Student: An arginine in a loop of the target, a pilus assembly protein from Nostocaceae, lies against both a loop and a helix of a 64-residue minibinder.

The target sequence is: MKQGVLLDTGPLVALVNRREQFHKWVTNQFGQIEPPLLTCEAVVTEACFLLQNVYGGEAAVISFVQKGIIHLPLSLSEEAGAVYELMLRYQSVPMSLADACLVRMAELYPTRELLTFDSDFRIYRKNRNQLISVIMPEEL

The starting binder is: VKLSKAEKRRVIWRIVVLVYSIDDDDIGQVEFVKWLNAANKAADSDDDDMLLALLKKAEDANNQ

Structure prediction before any mutation:
């Protein structure tokens, strides 16, 4: 069982919305992951926005936080300097706030894998030059 | 049976994964919400037998 997996918006939305392309793939991955999963408020906000037309979708995401299934350890106020430098470094890719926060979390929790559908994480680096360990569908 | 906080978290997560894993033809989005609400309510009630009964029901539903 994998512990302390970092969680991106795509997989969270795909869990909650059964119509998502990777729904079945992601439920299989989640069956191999031990809670809590780690993410940031930017990801939670993105997921809630994308789930606003999915019955009970936003409430489901918030309940995962309430029940301790998802933990939000990043303080953006404390990490704003590092997050800002990441967004500048990758502005031509580009890098959203959520992506920058996740890369910063990969720096703060260096042995953790990132569950994502976003192939841009193969371009991003932690600690300027280190690959980020990702869990991603093979076709991506 | 009495579950620790961490054990309750793992049981809730297992129910969630099993329910969301049910084939699309067998369950709709409304049913997902009903299952999640039941699991959350069982966890809040301090009735660990209820939570474990929901886990068994989710396992049975996943096995057809």
């Amino acid at each position: 069982m994998k512990q302390g997996v970092l969680l991106d918006t795509g997989p969270l939305v795909a869990l909650v919305n059964r119509r998502e392309q990777f729904h079945k793939w992601v439920t299989n991955q989640f069956g191999q992951i031990e809670p809590p999963l780690l993410t940031c408020e930017a990801v939670v906000t993105e997921a809630c926005f994308l789930l606003q037309n999915v019955y009970g979708g936003e409430a489901a995401v918030i309940s995962f936080v309430q029940k301790g299934i998802i933990h939000l350890p990043l303080s953006l106020s404390e990490e704003a300097g590092a997050v800002y430098e990441l967004m500048l470094r990758y502005q031509s890719v580009p890098m959203s706030l959520a992506d920058a926060c996740l890369v910063r979390m990969a720096e703060l929790y260096p042995t953790r894998e990132l569950l994502t559908f976003d192939s841009d994480f193969r371009i991003y680096r932690k600690n300027r030059n280190q690959l980020i360990s990702v869990i991603m569908p093979e076709e991506l | 049976v009495k579950l620790s906080k961490a054990e309750k978290r793992r049981v809730i997560w297992r129910i969630v994964v099993l329910v969301y894993s049910i084939d699309d033809d067998d369950i709709g989005q409304v049913e997902f919400v009903k299952w999640l609400n039941a699991a959350n309510k069982a966890a809040d009630s301090d009735d660990d037998d209820m939570l474990l009964a929901l886990l068994k029901k989710a396992e049975d539903a996943n096995n057809q």

How is each variant judged?

Tutor: Against the baseline, the best design so far. All structures and outcomes here are computed, and none is measured.

Student: What does R10K+I12R+I22Q+D24R do to the binder?

Tutor: The predicted effect is strongly negative, so the start remains the baseline. Binder Arg10 forms a salt bridge with target Glu34, which Lys10 hardly reaches. Binder Ile12 rests against target Lys67 and Ile69, whereas Arg12 leaves Ile69 and brings a positive charge close to Lys67. Binder position 22 also loses its backbone hydrogen bond to target Arg18. Charge repulsion plausibly contributes, but no edit is isolated.

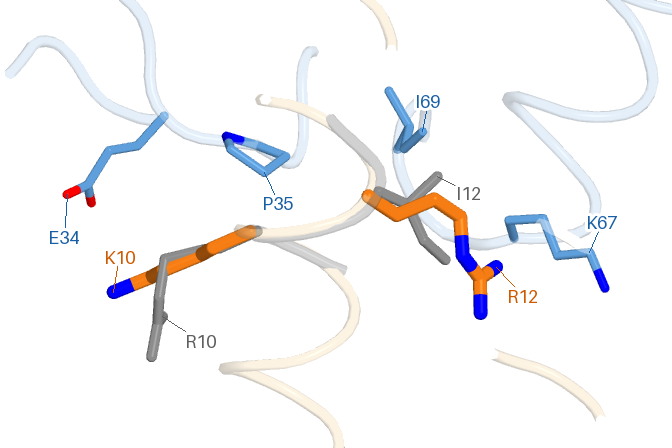
R10K and I12R are shown with old side chains in gray, new ones in orange, and target Glu34, Pro35, Lys67 and Ile69 in blue. These views use one predicted model apiece and draw its polar contacts as dashes; some don't hold up in repeat predictions, and the text doesn't count them.

Student: What about I27E, in the binder's loop?

Tutor: It is predicted to be neutral, and the baseline stays. Binder Ile27 lies against target Arg18 and hydrogen-bonds to it through the backbone. Glu27 has no lasting partner, while binder Gln29 gains a hydrogen bond to the backbone of target Tyr55, which may compensate.

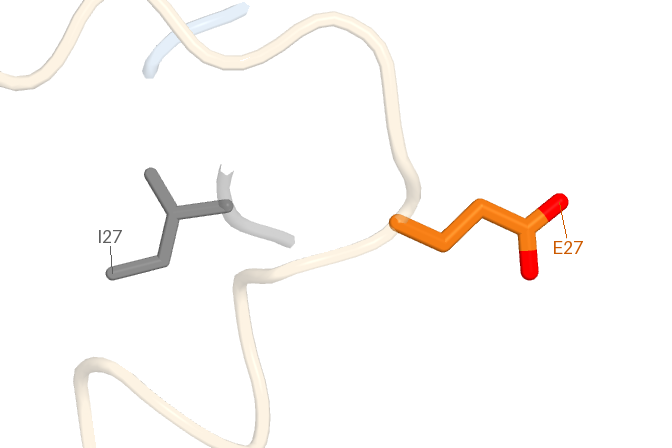
I27E is shown with the old binder laid onto the new pose and no target residue near enough to draw.

Student: And W13L, in the first helix?

Tutor: The predicted effect is negative, so Trp13 stays. This binder tryptophan nestles among target Leu15, Phe30, Pro35, Leu37 and Ile69 and hydrogen-bonds to the backbone of target Ile33. Leucine reaches only Pro35 and Ile69. It probably underfills the hydrophobic pocket, and its side chain cannot donate a hydrogen bond.

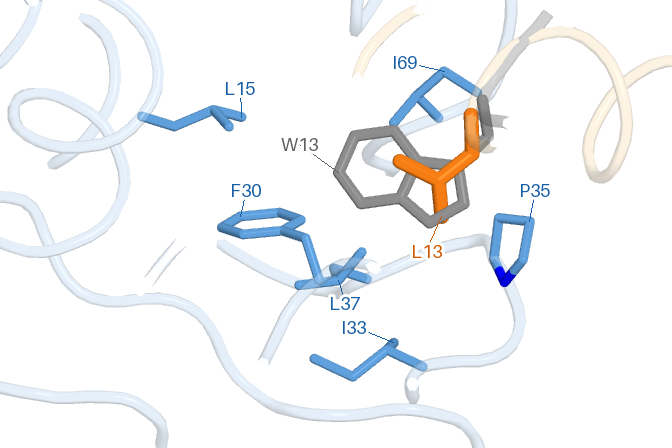
W13L is shown among target Leu15, Phe30, Ile33, Pro35, Leu37 and Ile69.

Student: How does Y20L fare, further along that helix?

Tutor: Its predicted effect is positive, and it becomes the baseline. Binder Tyr20 touches target Leu15, Val16 and His23. Leu20 sits against target Leu15 and Arg18 and keeps the backbone hydrogen bond to His23. Elsewhere, binder Asn40 gains a hydrogen bond to target Ser63, and binder Asp24 loses its backbone bond to Arg18. A compact hydrophobic side chain may fit here more easily than a ring with a polar tip.

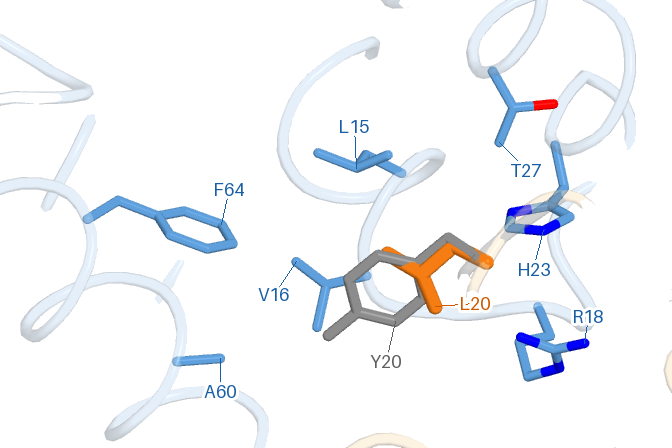
Y20L is shown near target Leu15, Val16, Arg18 and His23.

Student: With Leu20 in place, what does I27M do?

Tutor: The prediction is essentially unchanged, so Ile27 stays. Binder Met27 keeps the backbone hydrogen bond to target Arg18 and adds packing against it, to no evident benefit. With glutamate also neutral, this side chain seems to matter little.

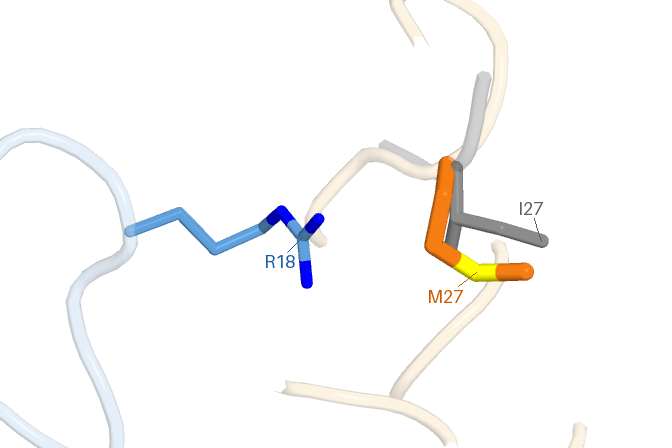
I27M is shown beside target Arg18.

Student: What happens with R10K+W13Y+L20N+N40W?

Tutor: A large negative effect is predicted, and the edits are dropped. The contacts explain this poorly. Binder Lys10 keeps the salt bridge to target Glu34, and binder Trp40 spreads over target Ser63, Phe64 and Lys67. Binder Tyr13 stays in the pocket but no longer reaches target Leu15, while binder Asn20 swaps packing on Leu15 for a hydrogen bond to its backbone. Poorer hydrophobic cover of Leu15 is one possible cost.

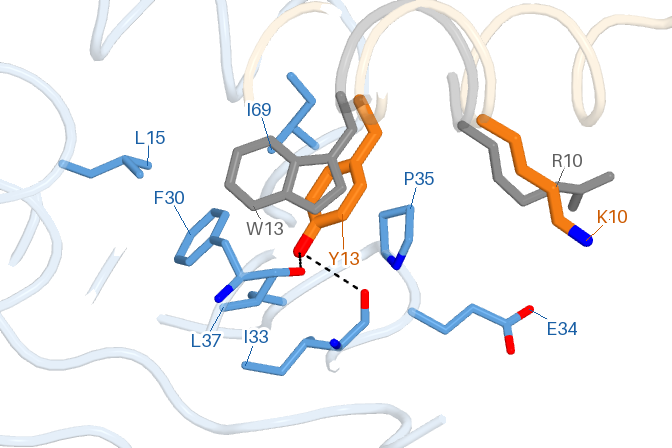
W13Y and R10K are shown with target Leu15, Phe30, Ile33, Glu34 and Pro35.

Student: And V19H+S21Y+I22D+D23Q, where the first helix meets the loop?

Tutor: This comes out strongly negative in the prediction, leaving the baseline as it is. Backbone hydrogen bonds to target Arg18 move from binder positions 22 and 27 to 21 and 23. The salt bridge to target Lys24 passes from binder Asp23 to Asp22. That suggests a rearranged loop, though such similar contacts do not account for the size of the loss.

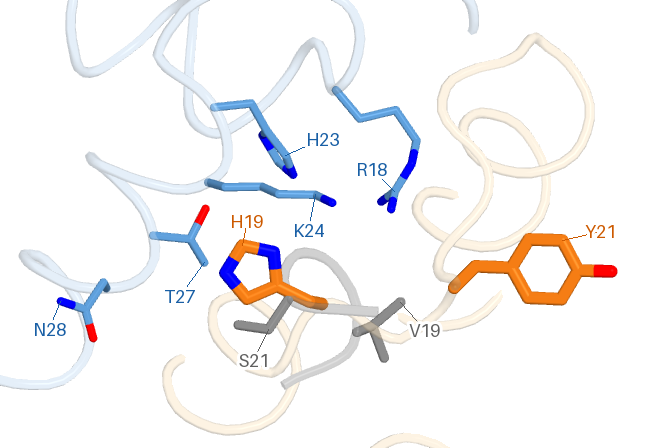
S21Y and V19H are shown near target Arg18, His23, Lys24 and Thr27, with the old binder laid onto the new pose.

Student: What about I22L+D24E+Q29R+F32Q?

Tutor: The predicted effect is positive, and all these edits join Leu20 in the baseline. Binder Asp24 pairs with target Arg18, whereas the longer Glu24 lies along Arg18 and forms a salt bridge with target Arg19. Binder Phe32, which only grazes target Ala60, becomes a glutamine that hydrogen-bonds to Arg18. Binder Leu22 keeps its backbone bond to Arg18, and binder Arg29 keeps the bonds to the backbones of target Val16 and Tyr55. Polar partners probably suit those target arginines, but the gain belongs to the whole set.

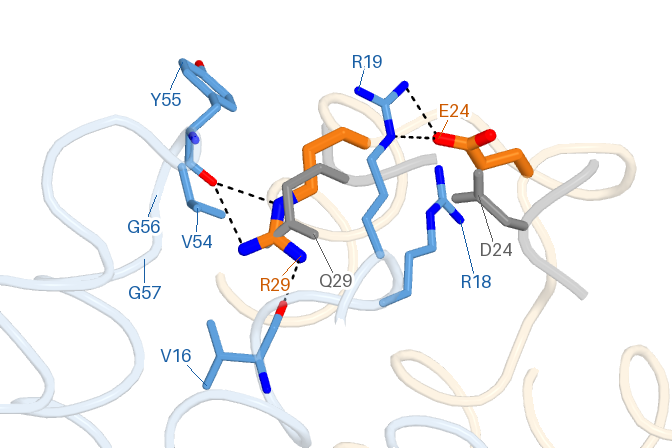
Q29R and D24E are shown with target Val16, Arg18, Arg19 and Tyr55.

Student: How does D44L do, in the second helix?

Tutor: It has a negative predicted effect and is not kept. Binder Asp44 forms a salt bridge with target Lys67, while leucine touches target Gln66 instead. That packing apparently cannot replace the charge pair.

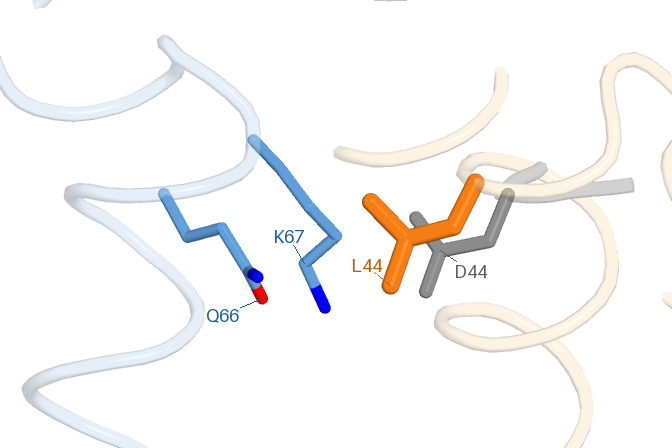
D44L is shown beside target Gln66 and Lys67.

Student: What comes of L20T+E24W+G28Q+V33S?

Tutor: The effect is predicted to be strongly negative, and the baseline holds. The variant cannot be placed reliably on the target, so only the old contacts offer clues. Binder Leu20 and Val33 cover target Leu15 and Tyr55, respectively, which small polar residues would probably do less well. Tryptophan also lacks the charge that pairs binder Glu24 with target Arg19.

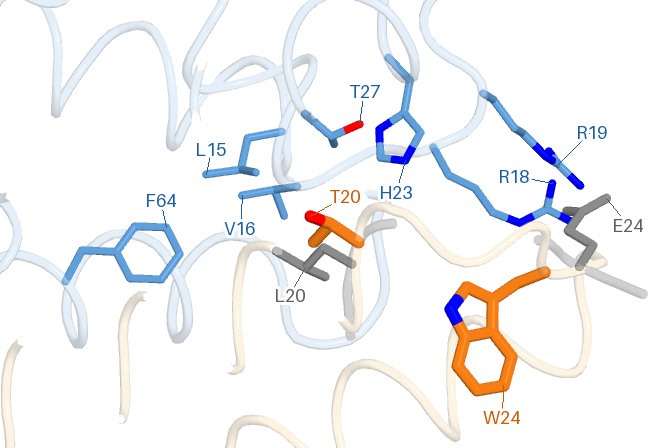
L20T and E24W are shown with target Leu15, Arg18, Arg19 and His23.

Student: And W13E+V16K+S21Q+E24W?

Tutor: Again the predicted effect is strongly negative, and nothing carries forward. No dependable binding arrangement emerges. In the baseline, binder Trp13 fills the pocket and binder Val16 meets target Phe64. Burying charges against such oily surfaces is usually costly, making it a likely cause, although the other edits may contribute.

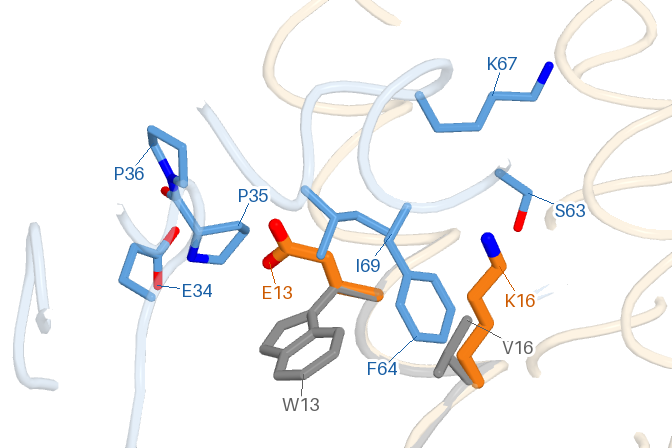
W13E and V16K are shown near target Pro35, Phe64, Lys67 and Ile69, with the variant laid onto the earlier design's pose.

Student: What does R10H+L20F+D23S+R29G give?

Tutor: A negative predicted effect, so the baseline stands. Binder His10 makes a hydrogen bond to target Glu34 in place of the salt bridge. Binder Gly29 loses arginine's bonds to the backbones of target Val16 and Tyr55, and glycine may also loosen the helix. Binder Phe20 still touches target Leu15 and adds Val16, so it is a less obvious suspect.

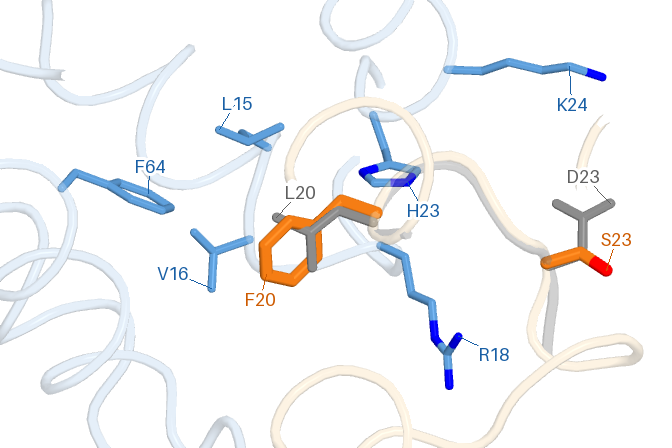
L20F and D23S are shown with target Leu15, Val16, Arg18, His23 and Lys24.

Student: What about W13V alone?

Tutor: Its predicted effect is strongly negative, and Trp13 stays. With this single edit, the binder's position on the target becomes uncertain. Valine is smaller than leucine and less suited to a helix, so it presumably leaves more of the pocket empty, while offering no side-chain bond to target Ile33.

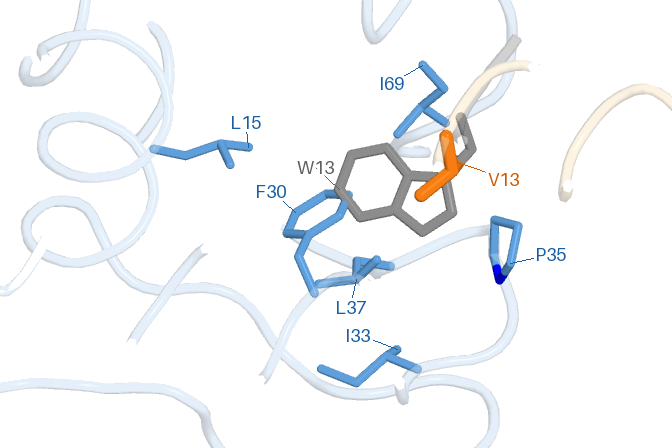
W13V is shown with target Leu15, Phe30, Ile33, Pro35, Leu37 and Ile69.

Student: How does R9Y+I27V+R29V+A43T turn out?

Tutor: Strongly negative in the prediction, so it is set aside. There is no trustworthy complex to inspect. In the baseline, binder Arg9 lies across target Pro35, Gly68 and Ile69, and binder Arg29 bonds to the target's backbone. A valine side chain cannot make those bonds, but its share of the loss is unknown.

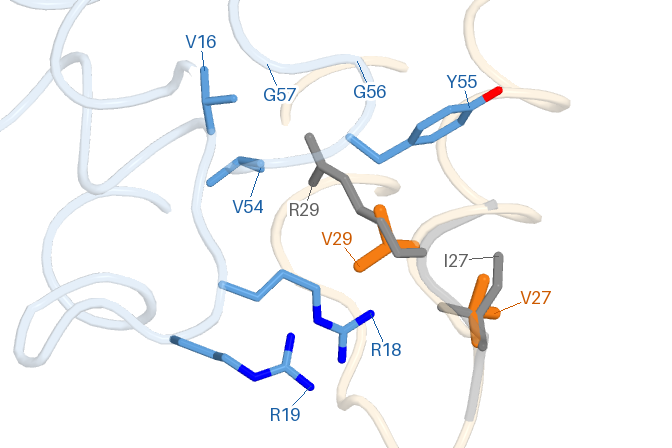
R29V and I27V are shown near target Val16, Arg18, Arg19 and Tyr55.

Student: And R9V+D23P+E24P+V30K?

Tutor: The predicted effect is neutral, and the baseline is retained. Binder Val9 still meets target Pro35 and Ile69, binder Pro24 meets target Arg18, and binder Lys30 meets target Tyr55. The salt bridges to target Arg19 and Glu34 disappear, so they seem dispensable in this setting, unless other changes offset their loss.

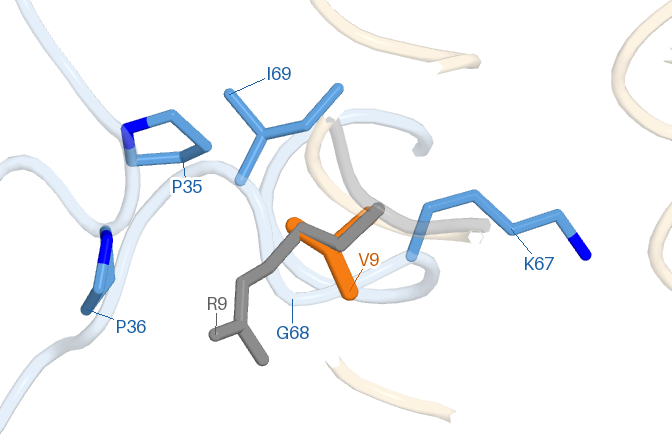
R9V is shown with target Pro35, Gly68 and Ile69.

Student: What about R9V+E24P+D26K+R29G?

Tutor: Here the predicted effect is negative, and the edits are not adopted. Binder Val9 and Pro24 make the same contacts as in the previous variant, and binder position 26 has no stable partner before or after. Binder Gly29 gives up the bonds to target Val16 and Tyr55 and the packing on Tyr55. R29G is thus the likeliest cause, though it never appears alone.

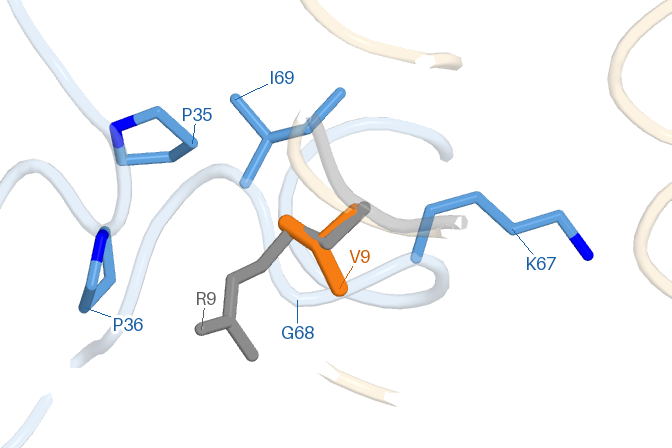
R9V is shown near target Pro35, Pro36, Lys67, Gly68 and Ile69.

Student: Which design is best overall?

Tutor: The one carrying Y20L+I22L+D24E+Q29R+F32Q. Against the start, the predicted effect is strongly positive, and the interface is modelled with confidence.

Its sequence is: VKLSKAEKRRVIWRIVVLVLSLDEDDIGRVEQVKWLNAANKAADSDDDDMLLALLKKAEDANNQ

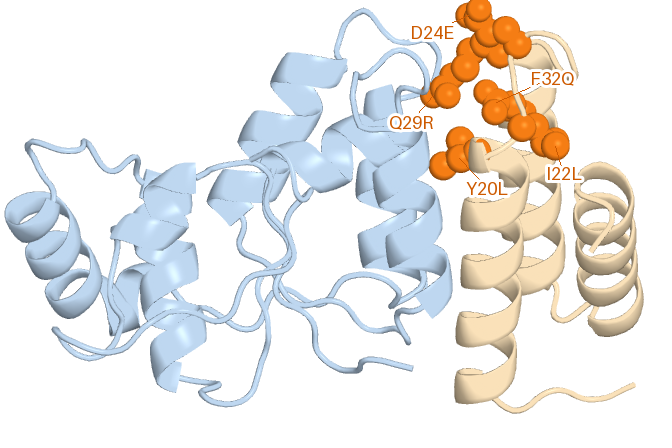
The whole final complex is shown with the target in pale blue, the binder in pale orange, and side chains that differ from the start as orange spheres.

Student: So what does this target want from a binder?

Tutor: The predictions most clearly favor tryptophan at binder position 13, filling the pocket around target Phe30 and bonding to the backbone of target Ile33. Hydrophobic binder residues at 12, 16 and 17 flank it, and leucine is preferred to tyrosine at 20, beside target Leu15. At binder position 44, they favor aspartate facing target Lys67.

With less certainty, since the evidence comes from combined edits, they favor a long hydrogen-bond donor at binder position 29, packing on target Tyr55 from binder positions 30 and 33, and acidic or polar residues at binder positions 24 and 32 facing target Arg18 and Arg19. The binder's loop holds Arg18 partly through its backbone, which may explain the tolerance at binder position 27.

On the binder, the predictions argue against shrinking Trp13 or replacing the charge of Asp44 with leucine. They also suggest avoiding a positive charge at 12, charges at 13 and 16, small polar residues at 20, and glycine or valine at 29.